User: The target is acyl carrier protein from uncultured Mailhella sp.

Target sequence: MNKEKQVYSLLSDILGKDAEYLKSHASETGLWDSLKRIELVFALEEQFEVTFSPAQIAELKTVQNILDIVGKA

Starting nanobody, numbered sequentially: QVQLVESGGGSVQAGGSLRLSCAASGYTPGINMMAWFRQAPGKGDERVAVIVVFDGRTNYADSVKGRFTISQDNAKNTVYLQMNSLKPEDTALYYCASIELDDEYGDSYNWGQGTQVTVSS

The predicted pose of the binder on its target:
């Protein structure tokens, strides 16, 4: 499974929204609050074996932000 | 806003232990996460450990799992890094970070100045 599909699956599980909805809203802010952001950070780090800096955590606001970080790792 | 002061660094022989402290002051109720980073000579920064303040959840770099433990004392606004079984490759400047995530007032993060740890063989 490619990284992009894995990201959408993970987000769908944590946020309770289907992957098609998330794809059509990939550039939107506000899909998660700060508590959900912490949950996402830990899940993403575990699944993709990446480590977020404090700056990356503070800027983790959109699905596209996640795709950019995971895709470049 | 938030000020972070590290202490507890020093020189120790391989196999030894040290306990680092990071005391937070200022607007500490806004802190969601605290982390320890290290910068070794000639290397980039490595996040060593992180703790979520409200539930105590932690994560560690693979290089330190089983040897280092992050913990917190919320009454003192302090996080600790217990470092056991130290190796020469653990030699680095250790510094802490706070991450403040607020849906209403915005996000910020802060760094301490660091405390040096030197492990000799």

Model: Every structure and binding outcome here is a computational prediction, and none comes from an assay.

User: What happens on changing the binder's leucine 101 to phenylalanine?

Model: Leu101, in CDR3, rests against the target's Arg37, Ile38 and Ile57. The mutation is predicted to weaken binding greatly. The ring touches Ser34, Arg37 and Ile38 but leaves Ile57, as does the binder's Met33. It may be too bulky to settle where leucine does.

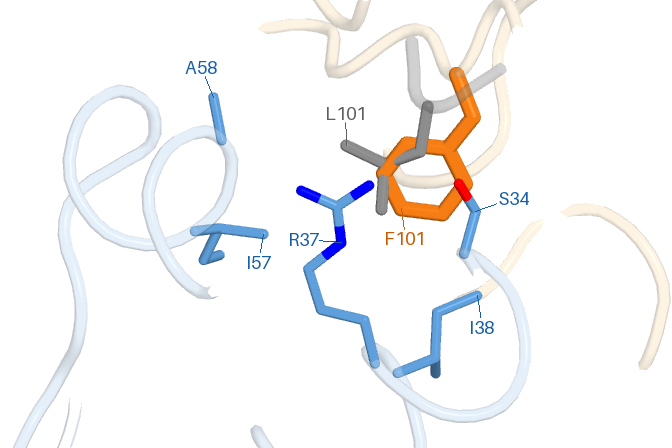
Leucine 101 to phenylalanine near the target's Ser34, Arg37, Ile38 and Ile57, with the old side chain gray, the new one orange and target residues blue. Here and below, any dashes link polar atoms that lie close in one sampled model; some don't hold up in repeat predictions, and the text doesn't count them.

User: And tyrosine 109 to glutamate, also in CDR3?

Model: Tyr109 lies against the target's Pro54 and Ala55. This mutant is far less likely to bind, by the model. Glutamate only grazes them, and the binder's Asp107 loses its salt bridge to the target's Lys61. A charged group is probably a poor cover for these nonpolar residues.

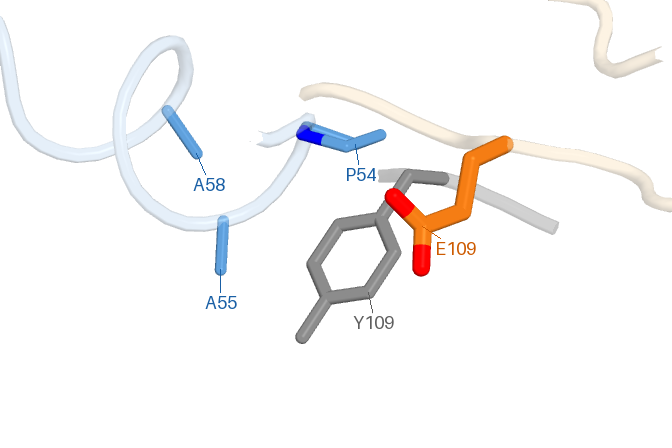
Tyrosine 109 to glutamate, beside the target's Pro54 and Ala55.

User: What about arginine 57 to histidine in CDR2?

Model: The binder's Arg57 leans on the target's Phe42. The prediction is essentially unchanged, so the starting design remains the running best. Histidine also meets Phe42, which suggests either flat group can serve. The binder's Val50 gains contact with that ring, while its Asn59 loses a hydrogen bond to the target's Glu45.

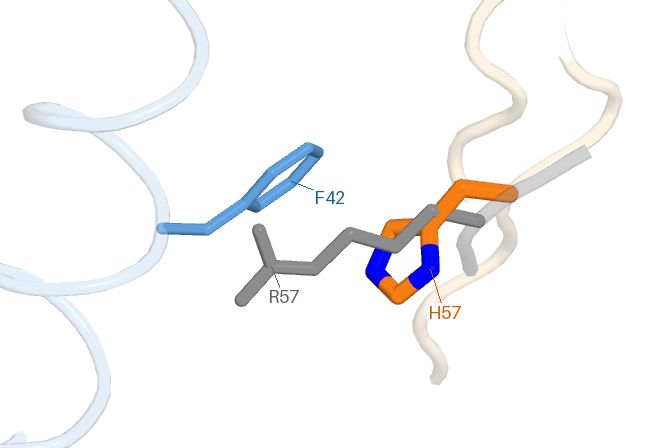
Arginine 57 to histidine, next to the target's Phe42.

User: How does methionine 33 to alanine fare?

Model: Met33, in CDR1, reaches the target's Ile38, Phe42 and Ile57. Alanine is expected to hurt badly. The model cannot place this mutant on the target with confidence, so its contacts are unknown. A lone methyl group may leave a gap beside this hydrophobic patch.

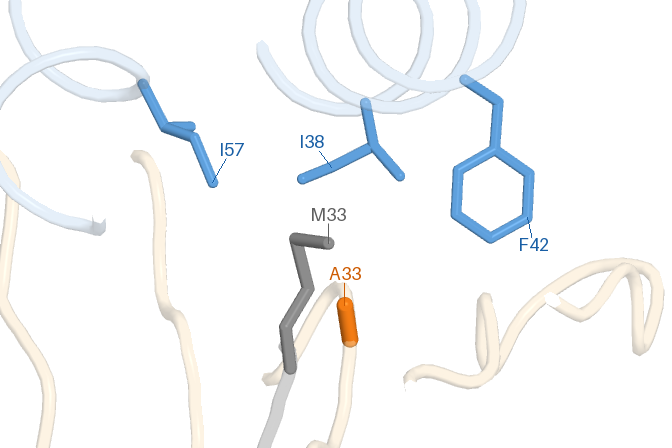
Methionine 33 to alanine, with the target's Ile38, Phe42 and Ile57.

User: And phenylalanine 54 to glutamate?

Model: Phe54, in CDR2, covers the target's Leu35. The mutant comes out far behind in the prediction, again without a reliable binding arrangement. Glutamate presumably removes hydrophobic packing and puts a charge next to a greasy side chain.

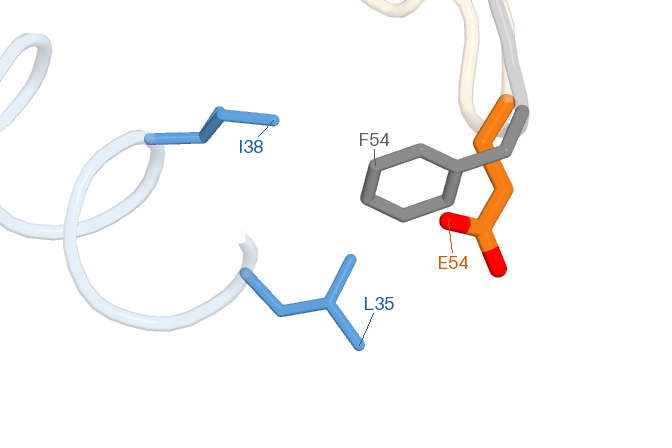
Phenylalanine 54 to glutamate, near the target's Leu35 and Ile38.

User: What does tyrosine 109 to phenylalanine do?

Model: It removes only the hydroxyl from the residue covering the target's Pro54 and Ala55. This is predicted to destabilize the complex. The ring keeps Pro54 but trades Ala55 for Ala58. The binder's Ile99 slips off Pro54, though its Asn32 picks up the target's Ile38. The hydroxyl may help position the ring, but no specific hydrogen bond is evident.

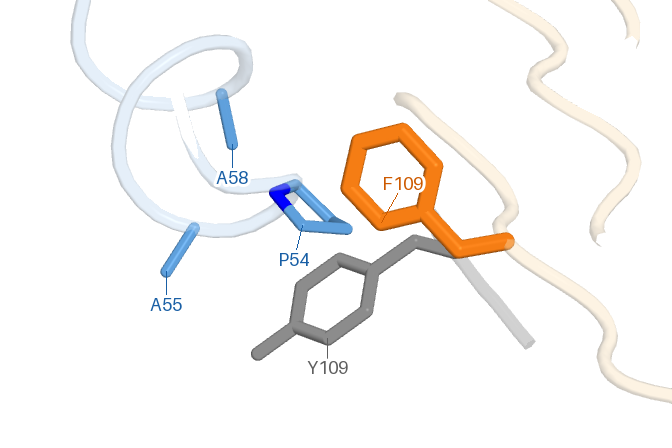
Tyrosine 109 to phenylalanine, by the target's Pro54, Ala55 and Ala58.

User: How about valine 50 to leucine?

Model: Val50, in CDR2, only just reaches the target's Phe42. Leucine is predicted to strengthen binding, and this mutant becomes the running best. The longer side chain sits against Phe42, probably filling space that valine leaves open. That seems to outweigh the binder's Leu101 losing touch with the target's Ile38.

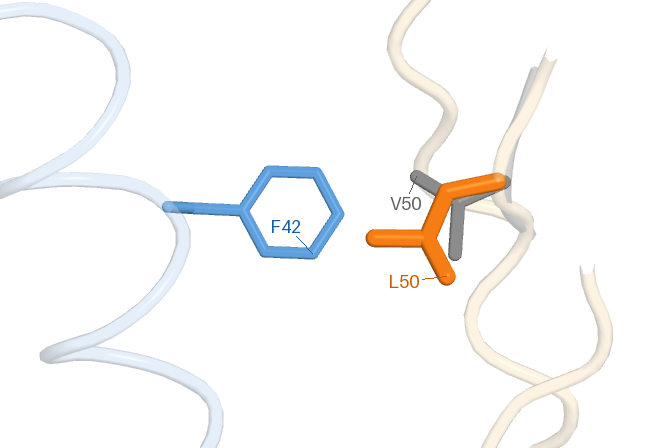
Valine 50 to leucine, beside the target's Phe42.

User: With Leu50 in place, what about isoleucine 99 to methionine?

Model: Ile99, in CDR3, contacts the target's Pro54 and Ile57. Methionine makes the design less likely to bind, by the model. It merely brushes Ile57, while the binder's Asp107 and Tyr109 lose the target's Lys61 and Ala55, respectively. Isoleucine's compact, branched shape may support this loop better than a flexible chain.

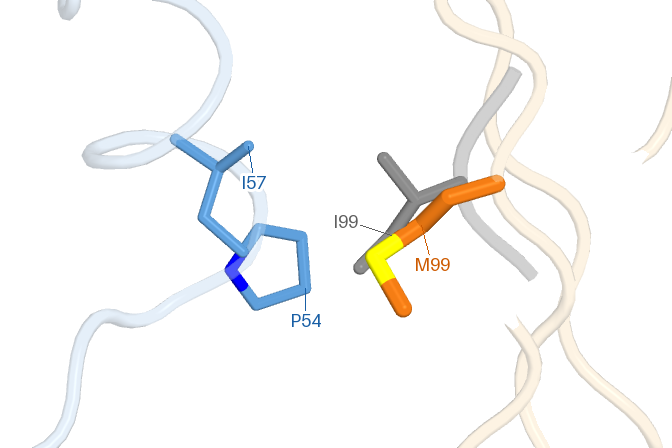
Isoleucine 99 to methionine, with the target's Pro54 and Ile57.

User: And tyrosine 109 to phenylalanine on this new background?

Model: Here Tyr109 touches the target's Pro54, Ala55 and Ala58. The mutant again comes out behind in the prediction. Phenylalanine gives up Ala55, the binder's Ile99 loses both Pro54 and Ile57, and its Asp107 leaves Ala58. Removing the hydroxyl appears to loosen neighboring CDR3 contacts too.

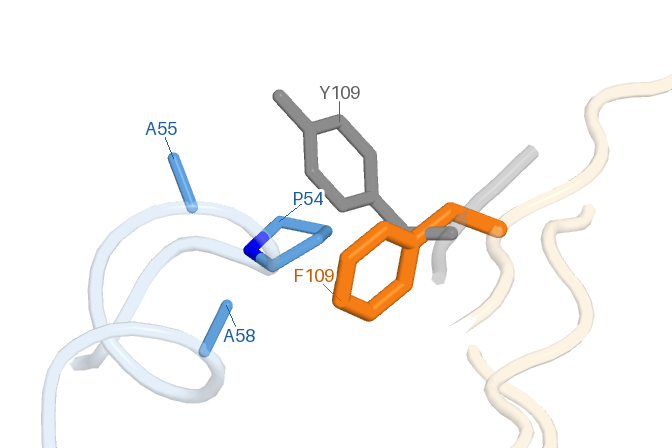
Tyrosine 109 to phenylalanine, near the target's Pro54, Ala55 and Ala58.

User: What follows from isoleucine 99 to phenylalanine?

Model: Ile99 sits against the target's Pro54 and Ile57. The mutation is predicted to destabilize the complex severely. The ring retains both contacts, but the binder's Asp107 parts from the target's Ala58 and Lys61, and its Tyr109 from Ala55. As with methionine, a different shape seems to disturb the loop, so hydrophobicity alone is probably not enough.

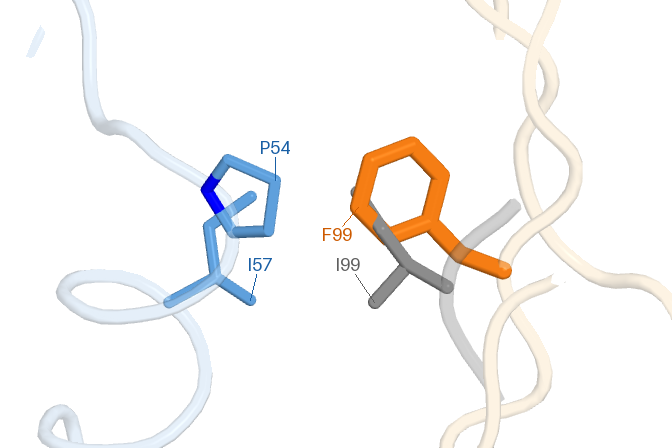
Isoleucine 99 to phenylalanine, beside the target's Pro54 and Ile57.

User: And tyrosine 109 to leucine?

Model: Tyr109 spans the target's Pro54, Ala55 and Ala58. Leucine is expected to hurt a great deal. It holds only Pro54, and the binder's Leu101 shifts from the target's Ile57 to Ile38. Though nonpolar, leucine probably lacks the breadth to cover this stretch of helix.

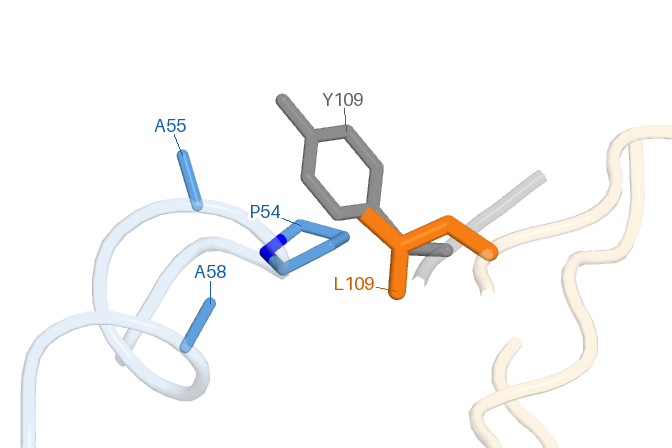
Tyrosine 109 to leucine, with the target's Pro54, Ala55 and Ala58.

User: What about leucine 50 to threonine?

Model: Leu50 presses against the target's Phe42. With threonine, the design is much less likely to bind, by the model, and no dependable complex emerges. Threonine is as short as valine and also polar, so the order of all three suggests this site rewards nonpolar reach. Leu50 stays.

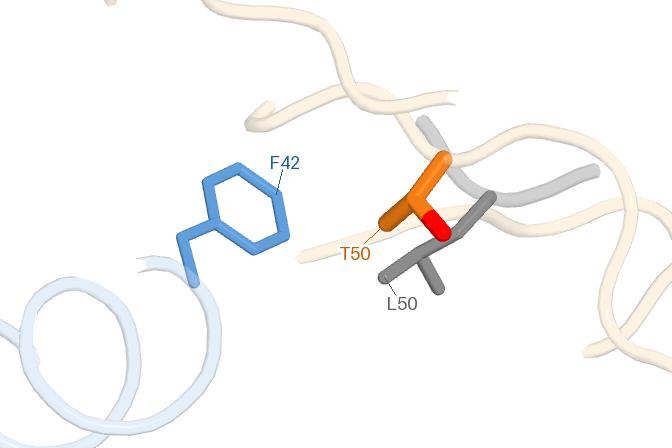
Leucine 50 to threonine, next to the target's Phe42.

User: How does aspartate 102 to threonine turn out?

Model: Asp102, in CDR3, has no lasting contact with the target. The mutation is predicted to weaken binding. Thr102 adds a backbone hydrogen bond with the target's Arg37, but the binder's Asp103 stops packing against Ser34 and moves away from the like-charged Asp33. These mixed changes give no clear explanation, though Asp102 may help shape the loop.

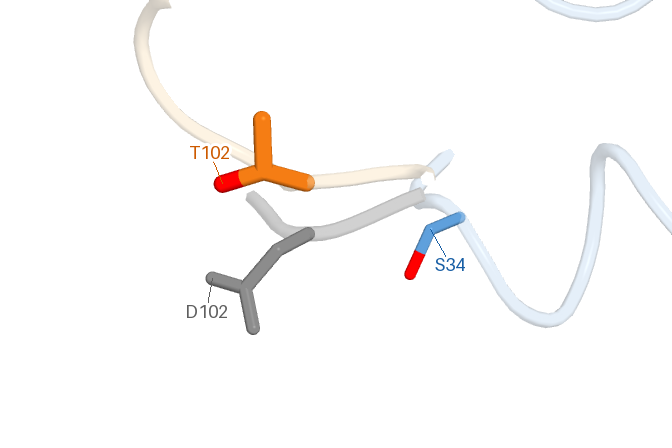
Aspartate 102 to threonine, near the target's Ser34.

User: And aspartate 107 to asparagine?

Model: Asp107, in CDR3, forms salt bridges with the target's Arg37 and Lys61 and touches Ala58. Asparagine is expected to help, and joins Leu50 in the running best. Both salt bridges disappear, but the amide hydrogen-bonds to the backbone of Ala58 while still resting against it. The binder's Leu101 moves from the target's Ile57 to Ser34 and Ile38. Asparagine can donate a hydrogen bond, unlike charged aspartate, and that may be worth more than salt bridges competing with water.

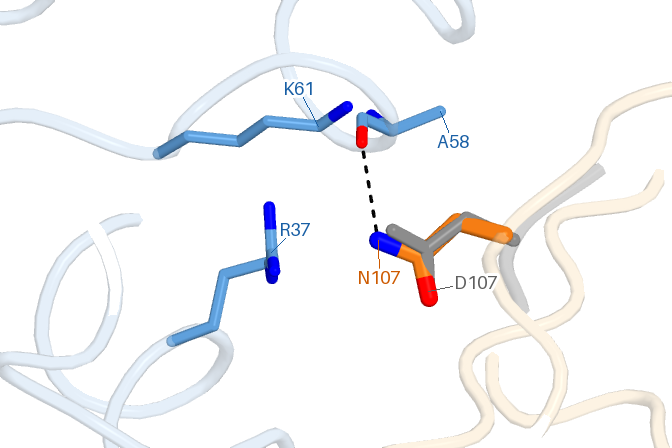
Aspartate 107 to asparagine, among the target's Arg37, Ala58 and Lys61.

User: What happens with methionine 33 to leucine?

Model: In the running best, Met33 touches the target's Ile38 and Ile57. The mutant comes out ahead in the prediction, so Leu33 is carried forward. Leucine itself only skims Ile38, but the binder's Ile31 now settles onto the target's Ser34, Leu35 and Ile38. The gain may be indirect: leucine could let CDR1 sit closer while keeping bulk that alanine lacks.

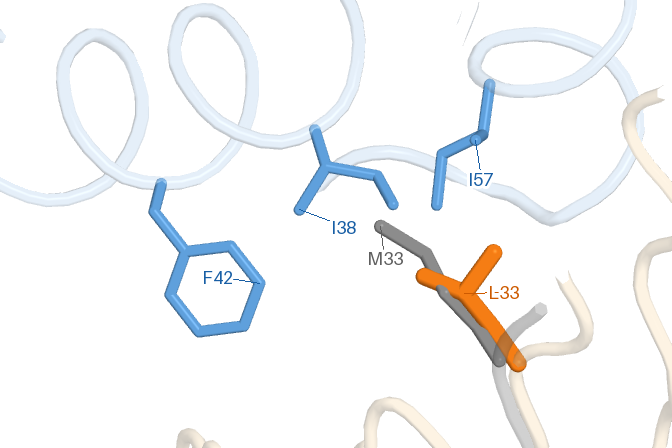
Methionine 33 to leucine, with the target's Ile38, Phe42 and Ile57.

User: And asparagine 59 to arginine?

Model: Asn59, in CDR2, hydrogen-bonds to the target's Glu45. Predicted binding stays about level, and Asn59 is kept. Arginine forms no salt bridge with Glu45, instead lying against Phe42 and hydrogen-bonding to its backbone. The exchange appears roughly even.

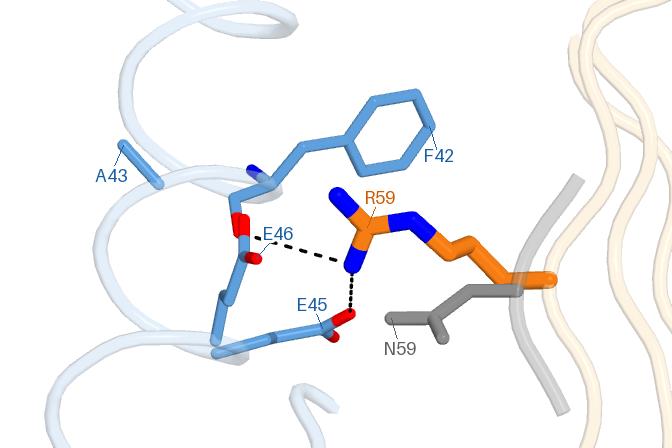
Asparagine 59 to arginine, near the target's Phe42 and Glu45.

User: What about tyrosine 109 to glutamine?

Model: Tyr109 now rests on the target's Pro54 and Ala55. Glutamine is predicted to weaken binding sharply. It touches both, but the binder's Ile31 comes away from the target's Ser34, Leu35 and Ile38. Losing the ring may alter how the whole nanobody sits.

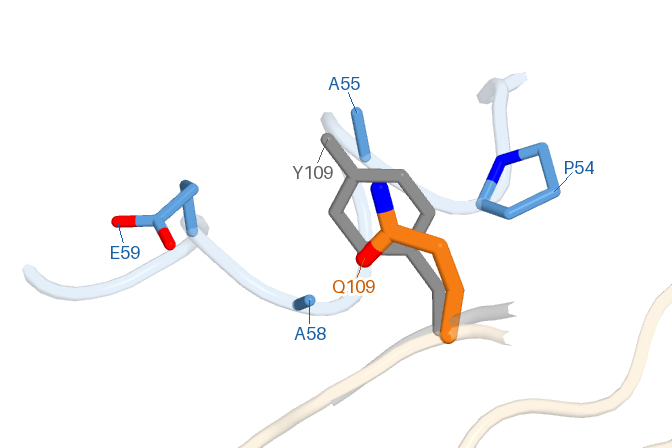
Tyrosine 109 to glutamine, beside the target's Pro54 and Ala55.

User: And tyrosine 109 to asparagine?

Model: This replaces the same ring over the target's Pro54 and Ala55. The mutant falls behind in the prediction, though less than glutamine, and Tyr109 stays. Asparagine keeps both contacts, presumably with less surface than tyrosine. The contacts do not explain why such a small residue costs less than leucine or glutamate.

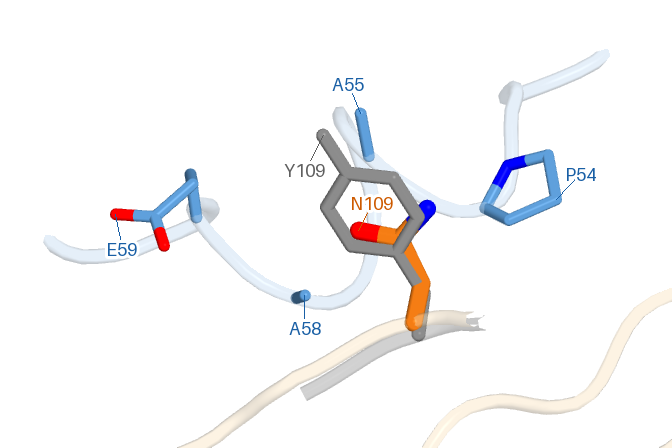
Tyrosine 109 to asparagine, by the target's Pro54 and Ala55.

User: Which design is best overall?

Model: The one combining valine 50 to leucine, aspartate 107 to asparagine and methionine 33 to leucine. It is far more likely to bind than the starting nanobody, by the model, and its interface is predicted with confidence.

Final sequence: QVQLVESGGGSVQAGGSLRLSCAASGYTPGINLMAWFRQAPGKGDERVALIVVFDGRTNYADSVKGRFTISQDNAKNTVYLQMNSLKPEDTALYYCASIELDDEYGNSYNWGQGTQVTVSS

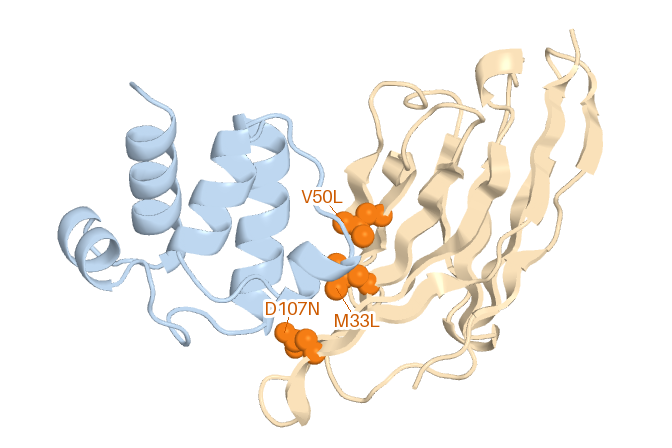
The whole final complex, with the target pale blue, the binder pale orange and the side chains that differ from the start as orange spheres.

User: What does this target want from a binder?

Model: The predictions favor well-fitted nonpolar side chains over two helical patches. On the target's Leu35, Ile38 and Phe42, the binder places Ile31, Leu50, Val52, Phe54 and Leu101. Position 50 benefits from leucine's reach, 101 prefers leucine to a phenyl ring, and 33 does best with leucine, apparently by helping Ile31 make contact.

On the target's Pro54, Ala55, Ile57 and Ala58, the predictions favor branched isoleucine at binder position 99, tyrosine over every replacement tried at 109, and a neutral amide at 107. The framework's Phe37 and Trp111 also enclose Pro54.

Polar contacts complete the interface: the binder's Arg47 pairs with the target's Glu45, and its Asp103 hydrogen-bonds to Ser34, though neither is probed by mutation. Binder positions 57 and 59 tolerate histidine and arginine, respectively, without gain.

The predictions argue against glutamate at binder positions 54 and 109, small residues at 33 and 50, phenylalanine at 99 and 101, and threonine in place of Asp102.